Tuning a nanobody against a Mycoplasma single-strand binding protein

The target is a single-strand binding family protein from Mycoplasma feriruminatoris: MNSITLIGQIQGNARLIDTSKDKTINFYEFILKVPRENHIKGEQEYDYFVIKHMINVLQEKFNLYDKTTIVVQGTIESHLFDDNIRSAEYDVWVEKIIYLTTRKTTQ

The starting binder is a nanobody (VHH): EVQLVESGGGLVQPGGSLTLSCAASGSKLRFRFMAWYRQAPGKKRELVAGIRRGGSAFYMDSVKGRFTISRDNAKNSVYLQMNSLRAEDTAVYYCAAFLYRRGRFSWYWGQGTLVTVSS

Co-folded model of the target and the binder:
């Protein structure tokens, strides 16, 4: 079972990292700012996750704007550099996004 | 060397059904994304359907409800079930696959399989 759910706010604009040759598929990377539980009165602590998402530009409107609150449902997957398990990095890939807030440019 | 091999094309009457298959050979790598594209004579290649590794799929509007994409990650294969076929679905259908590994993006394409919808 490989499933991850994160709820947080997008920090900064999503960055386009690749596109298909026919430009129908865009791959974005964005930062999701997720609040930690805070049991002591003081400054809120956050985790920052790099999230990768593939968008079909003909069917999915781009809504990955700064300060948008979303639910990310996806997978977390490792990759190794030089076959060294201690060098593993992790990618979070979106399967579904649920927008809890949206921004409208004309309204 | 990674090769994508499509199969299942053919001649079918309007309203009929076909199942397209695509298998990757020469690689043990699991693709992040697999898709079907099509190209009709004299037209640009267009995305028909795509499926992410976790199973979520998307479709172009004209095929939504008629076509179903699926994948078998263990076999490194993708399928397109095409129902209620129309003359406008006549095209060469191409399998595509996307690999992201060690920070690098690679796209692979099959050579295509012809689907003809004609009475």
């Amino acid at each position: 079972m490989n499933s991850i759910t994160l709820i947080g706010q997008i920090q900064g604009n999503a960055r386009l990292i690749d596109t298909s040759k026919d430009k129908t598929i865009n791959f974005y990377e964005f930062i999701l700012k997720v609040p930690r539980e805070n049991h002591i009165k003081g400054e809120q602590e956050y985790d920052y996750f790099v999230i990768k998402h593939m968008i079909n530009v003909l069917q999915e409107k781009f809504n990955l704007y700064d300060k948008t609150t979303i639910v990310v449902q996806g997978t977390i997957e490792s990759h190794l550099f030089d076959d060294n398990i201690r060098s593993a990095e992790y990618d979070v890939w979106v399967e579904k996004i649920i927008y809890l807030t949206t921004r409208k440019t004309t309204q | 060397e990674v090769q994508l091999v499509e199969s299942g094309g053919g001649l079918v009457q309007p309203g009929g059904s076909l199942t397209l298959s695509c298998a990757a050979s020469g690689s043990k790598l699991r693709f992040r994304f697999m898709a079907w594209y099509r190209q009709a004579p004299g037209k640009k290649r267009e995305l028909v359907a795509g499926i992410r590794r976790g199973g979520s799929a998307f479709y172009m509007d004209s095929v939504k409800g008629r076509f179903t994409i699926s994948r078998d990650n263990a076999k490194n294969s993708v399928y397109l079930q095409m129902n209620s076929l129309r003359a406008e679905d006549t095209a060469v259908y191409y399998c595509a696959a996307f690999l992201y590994r060690r920070g690098r993006f690679s796209w692979y394409w099959g050579q295509g399989t012809l689907v003809t919808v004609s009475s």

Residues are numbered sequentially along each chain, with no antibody numbering scheme. All structures and effects on binding described here are computed predictions, not laboratory measurements.

The site spans several strands of the target and their adjoining loops. It offers hydrophobic side chains at I25, F27, M54 and W93, acidic ones at E77 and E95, a polar loop around S20 and K21, and a mixed stretch from N56 to Q59. The nanobody meets it with all three of its binding loops, CDR1 to CDR3, and part of its framework. Each variant is made from and compared with the working design, the best one so far.

What does S56I do in CDR2? It makes a poorer predicted binder. The serine hydrogen-bonds to the target's E95 through both its backbone and its hydroxyl, whereas the isoleucine cannot be placed with confidence. Losing the hydroxyl beside an acid is a plausible cost, though the uncertain structure cannot confirm it.

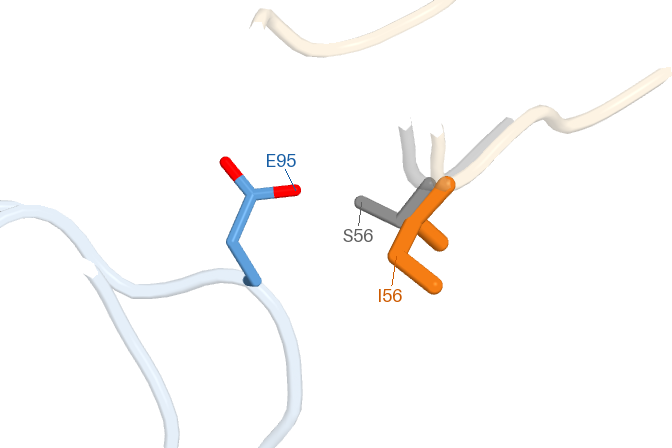
S56I beside the target's E95, with the old side chain in gray, the new one in orange and target residues in blue. Throughout, dashed lines are the polar contacts of just the one model drawn; the text follows the consensus of the predictions, so the two can differ.

How does W107E, in CDR3, fare? This variant is a far better predicted binder and becomes the working design. The tryptophan lies against the target's S20, I25 and F27. The glutamate keeps S20, leaves the hydrophobic pair and reaches K21, hydrogen-bonding to its backbone. Meanwhile the binder's F98 shifts from the target's F27 to I25. A flexible acid probably suits this polar, lysine-bearing loop better than a bulky ring does.

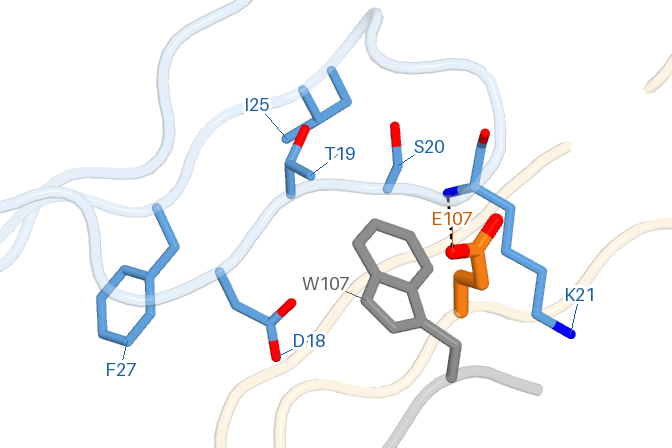
W107E with the target's S20, K21, I25 and F27.

Does reversing a charge in CDR1 with R30E matter? Predicted binding stays about the same, so R30 remains. Neither side chain holds a consistent contact with the target in this design, which may be why so drastic a chemical change has so little effect.

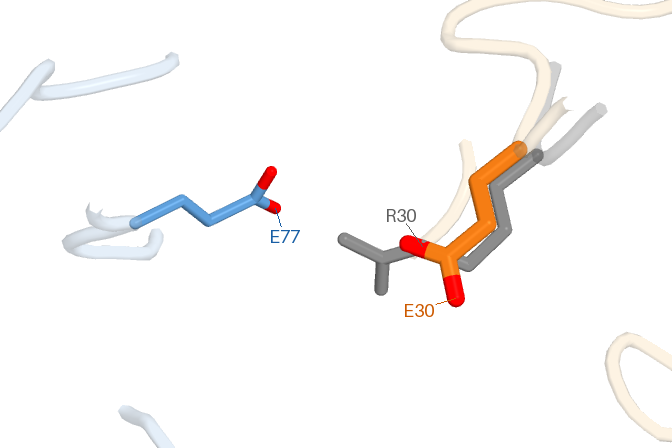
R30E and the target's E77.

What about R52Y in CDR2? The result is a better predicted binder, and the mutation is carried forward. The arginine forms a salt bridge with the target's E60, rests on E95 and hydrogen-bonds to the backbone of M54. The tyrosine keeps that backbone bond, lays its ring against the target's H53 and M54, and hydrogen-bonds to N56 and Q59. The binder's L47 also gains contact with the target's V57 and L58. An uncharged side chain seems to sit more comfortably here, even at the price of a salt bridge.

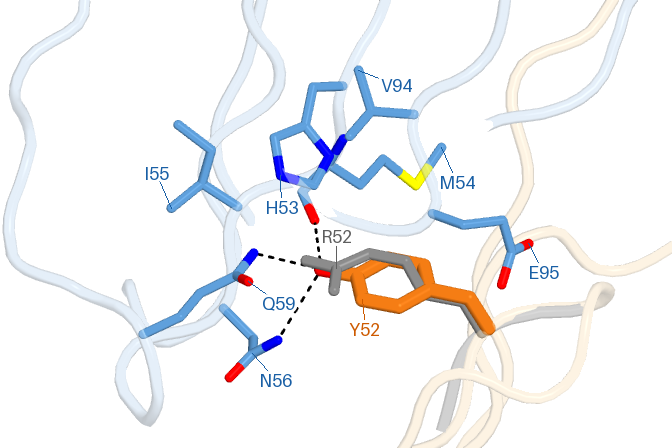
R52Y among the target's H53, M54, N56, Q59 and E95.

What happens with G55L+S56T? The variant is neither a better nor a poorer predicted binder and is set aside. The leucine only grazes the target's E95, losing the backbone hydrogen bond that the glycine makes. The threonine, which has a hydroxyl as serine does, preserves its position's bonds to E95, and that may be enough to hold the loop.

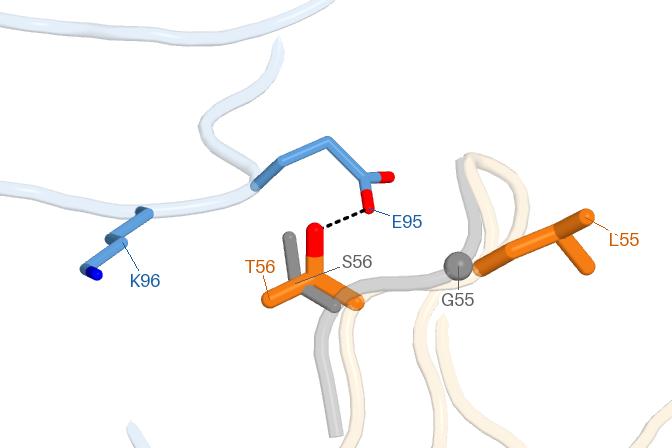
G55L+S56T near the target's E95 and K96.

How does the design respond to F105L in CDR3? It becomes a poorer predicted binder. The phenylalanine spreads across the target's D18, T19, S20, I25, F27 and M54. The leucine adds a backbone hydrogen bond to D18 but no longer reaches I25 or F27. The broad ring apparently covers hydrophobic surface that a smaller side chain leaves open.

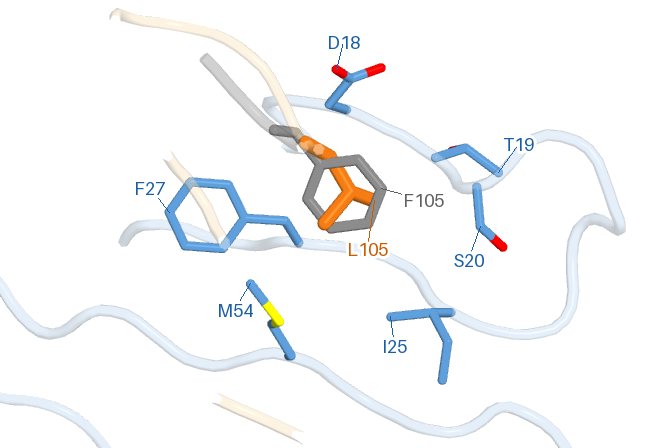
F105L against the target's D18, T19, S20, I25, F27 and M54.

What comes of adding a side chain to CDR2 with G54N? A poorer predicted binder results. The asparagine retains the glycine's backbone bond to the target's E95 and leans against that residue, but the binder's neighboring G55 and S56 lose their own backbone bonds to it. New salt bridges from the binder's R32 and R53 do not make up the difference. The likely cost is a disturbed loop, which is a reason to look beyond the mutated residue.

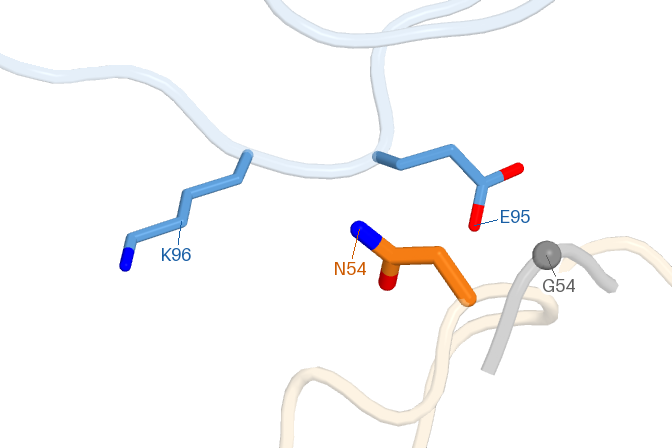
G54N beside the target's E95 and K96.

And F33W, a larger ring in CDR1? This is a far poorer predicted binder. The phenylalanine touches the target's I25 and N56, while the tryptophan keeps only I25. The binder's Y52 also loses its hydrogen bond to the target's N56, and the binder's L47 parts from the target's V57. The double ring may be too big for the space and unsettle its neighbors.

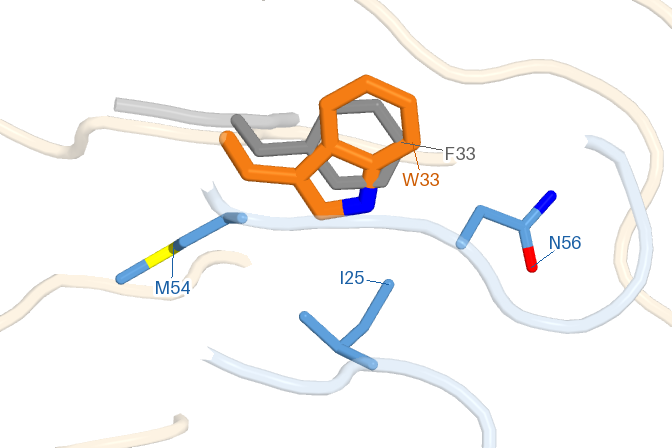
F33W with the target's I25, M54 and N56.

What if R32N+G54R takes an arginine out of CDR1 and puts one in CDR2? Predicted binding is essentially unchanged, and neither mutation is kept. N32 still lies against the target's M54 and W93 but lacks the salt bridge to E77, which the binder's R53 now supplies. R54 keeps the backbone bond to the target's E95 and extends to S3 and T75. Gains may be offsetting losses, although the pair does not reveal either mutation's separate effect.

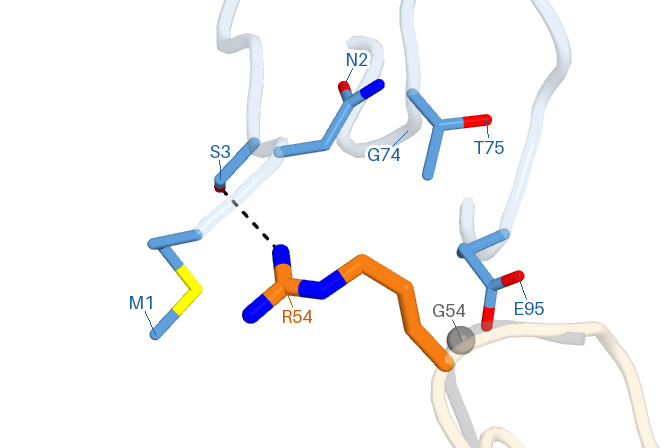
G54R with the target's S3, T75 and E95.

Does Y100W in CDR3 change anything? As a predicted binder it is about level with the working design, which keeps its tyrosine. Both rings contact the target's F27 and W93, and the tryptophan adds I17. Either aromatic seems adequate for this patch, with no evident reward for the extra reach.

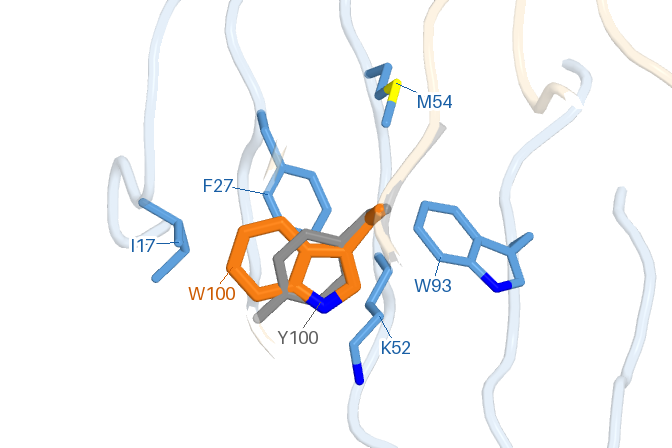
Y100W near the target's I17, F27 and W93.

How does Y52S+S56T compare? It too comes out about even in predicted binding and is not adopted. S52 gives up the tyrosine's contacts with the target's H53, M54, N56 and Q59 and hydrogen-bonds to E95 instead, while T56 maintains the hydrogen bonds to E95. The tyrosine's contacts therefore look replaceable, and the earlier gain from R52Y may owe something to removing the arginine.

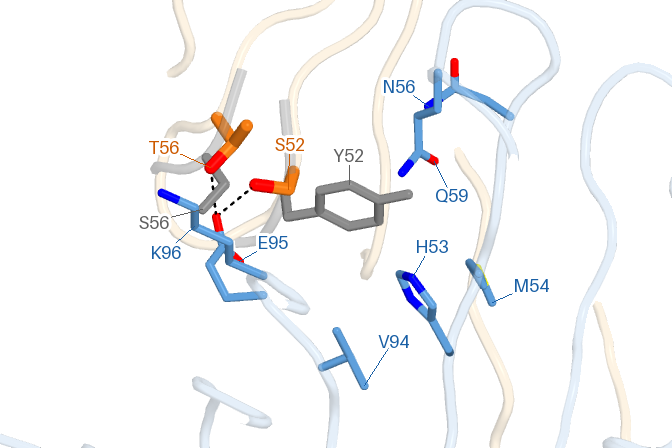
Y52S+S56T with the target's H53, M54, N56, Q59 and E95.

Where does G54K+F105S land? It is a poorer predicted binder. K54 retains the backbone bond to the target's E95, touches T75 and hydrogen-bonds to the backbone of N2. S105 bonds to the target's D18 and still meets F27, but lets go of T19, S20, I25 and M54. Given the result for F105L, the missing ring is a reasonable suspect, though the lysine's share is unknown.

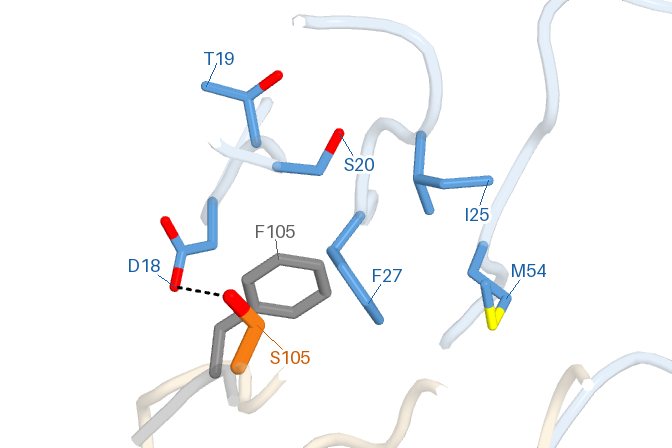
F105S against the target's D18, T19, S20, I25, F27 and M54.

What is the effect of F33Y+Y52N? The predicted binder is no better and no poorer, so the working design stands. Y33 keeps the target's I25 and N56, adds M54 and forms a hydrogen bond to N56. N52 trades the tyrosine's contacts for a bond to the backbone of the target's E95, while the binder's G54 and G55 lose their bonds to that residue. In this pairing at least, position 33 accommodates a single ring with an added hydroxyl.

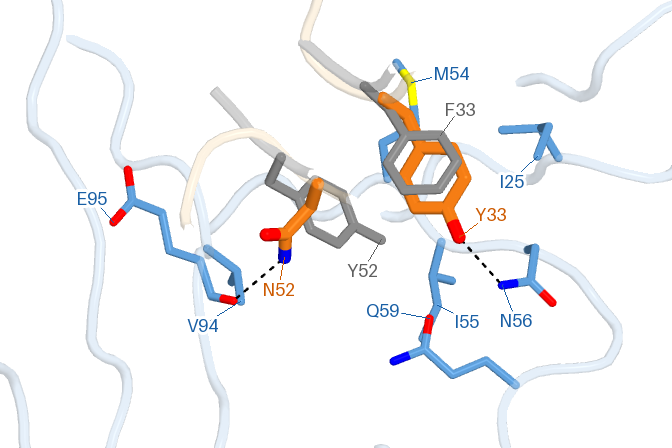
F33Y+Y52N among the target's I25, M54, N56, Q59 and E95.

What does Y59R do at the end of CDR2? The mutation yields a poorer predicted binder. The tyrosine only brushes the target's L58 and the arginine finds no lasting partner, so their own contacts explain little. The effect may be indirect, since the binder's F33 and Y52 lose contacts with the target's N56, and the binder's L47 with the target's V57.

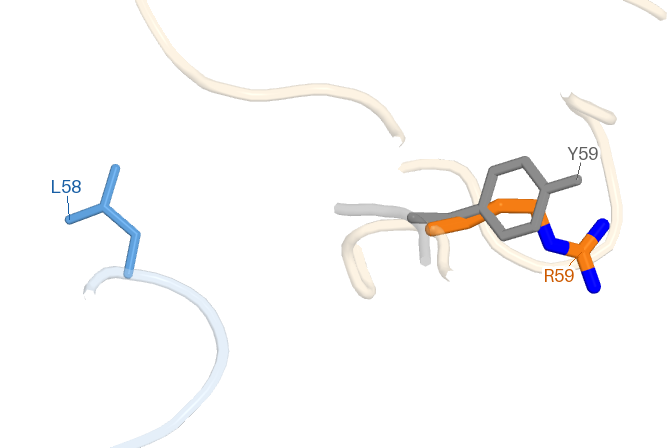
Y59R and the target's L58.

What follows from changing CDR2 and CDR3 together with Y52S+E107F? The variant is a far poorer predicted binder and is dropped. S52 again swaps the tyrosine's contacts for a bond to the target's E95. F107 lies against the target's S20 and I25 and loses the glutamate's hold on K21. Since Y52S is tolerated alongside S56T, and tryptophan also does much worse than glutamate at 107, the returning ring is the likelier cause, though F107 is not tried alone.

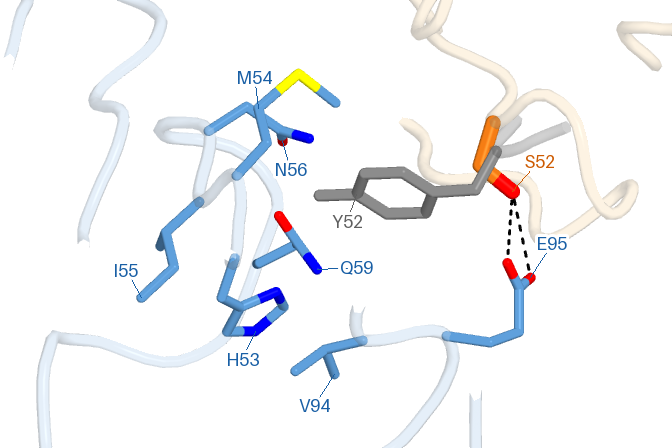
Y52S with the target's H53, M54, N56, Q59 and E95.

How does R53Y+F58D, in CDR2, turn out? It is a better predicted binder, and both mutations enter the working design. Position 53 has only glancing contact with the target before and after. F58 rests on the target's L58 and Q59, whereas D58 stays against L58 and hydrogen-bonds to N56 and Q59, whose amides are natural partners for a carboxylate. Elsewhere, the binder's R30 now meets the target's E77, and the binder's R32 bonds to the target's T75. The aspartate offers the more visible explanation, but neither mutation is tried alone, so the credit belongs to the pair.

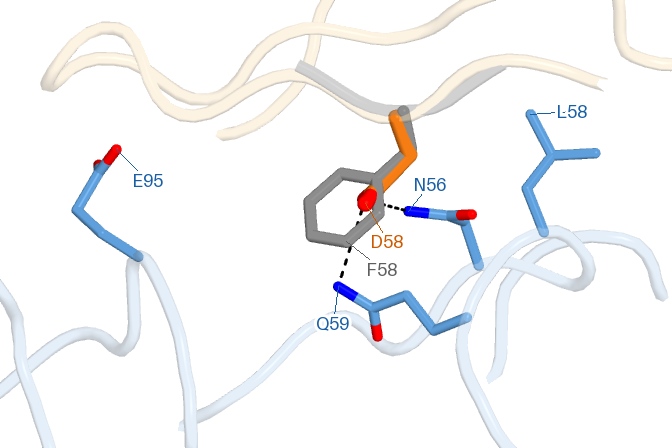
F58D with the target's N56, L58 and Q59.

The best design overall carries R52Y+R53Y+F58D+W107E and is a far better predicted binder than the start, with a confidently modelled interface: EVQLVESGGGLVQPGGSLTLSCAASGSKLRFRFMAWYRQAPGKKRELVAGIYYGGSADYMDSVKGRFTISRDNAKNSVYLQMNSLRAEDTAVYYCAAFLYRRGRFSEYWGQGTLVTVSS

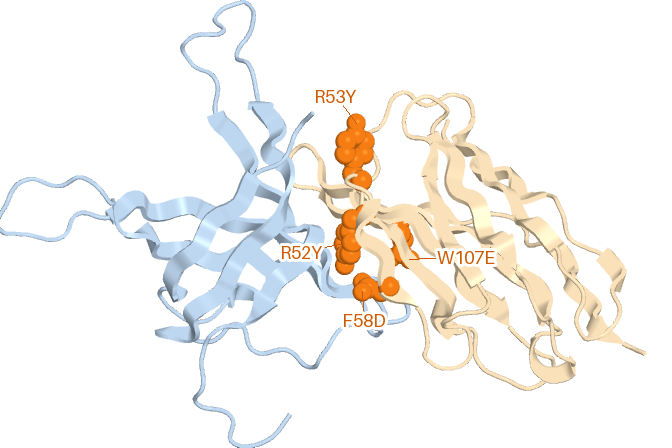
The final complex, with the target in pale blue, the binder in pale orange and the side chains that differ from the start as orange spheres.

The predictions favor a binder that covers the target's I25, F27, M54 and W93 with aromatic rings, supplied by F33, F98, Y100 and F105. Around that patch they favor polar partners: glutamate at binder position 107 for the target's S20 and K21, an uncharged hydrogen-bonding residue such as tyrosine at 52, and aspartate at 58, in company with Y53, for the target's N56 and Q59. The binder's compact G54, G55 and S56 hold the target's E95, while the binder's R30 and R32 pair with the target's E77. On the binder, the predictions argue against a ring at 107, a smaller side chain at 105, tryptophan at 33, asparagine at 54, isoleucine at 56 and arginine at 59.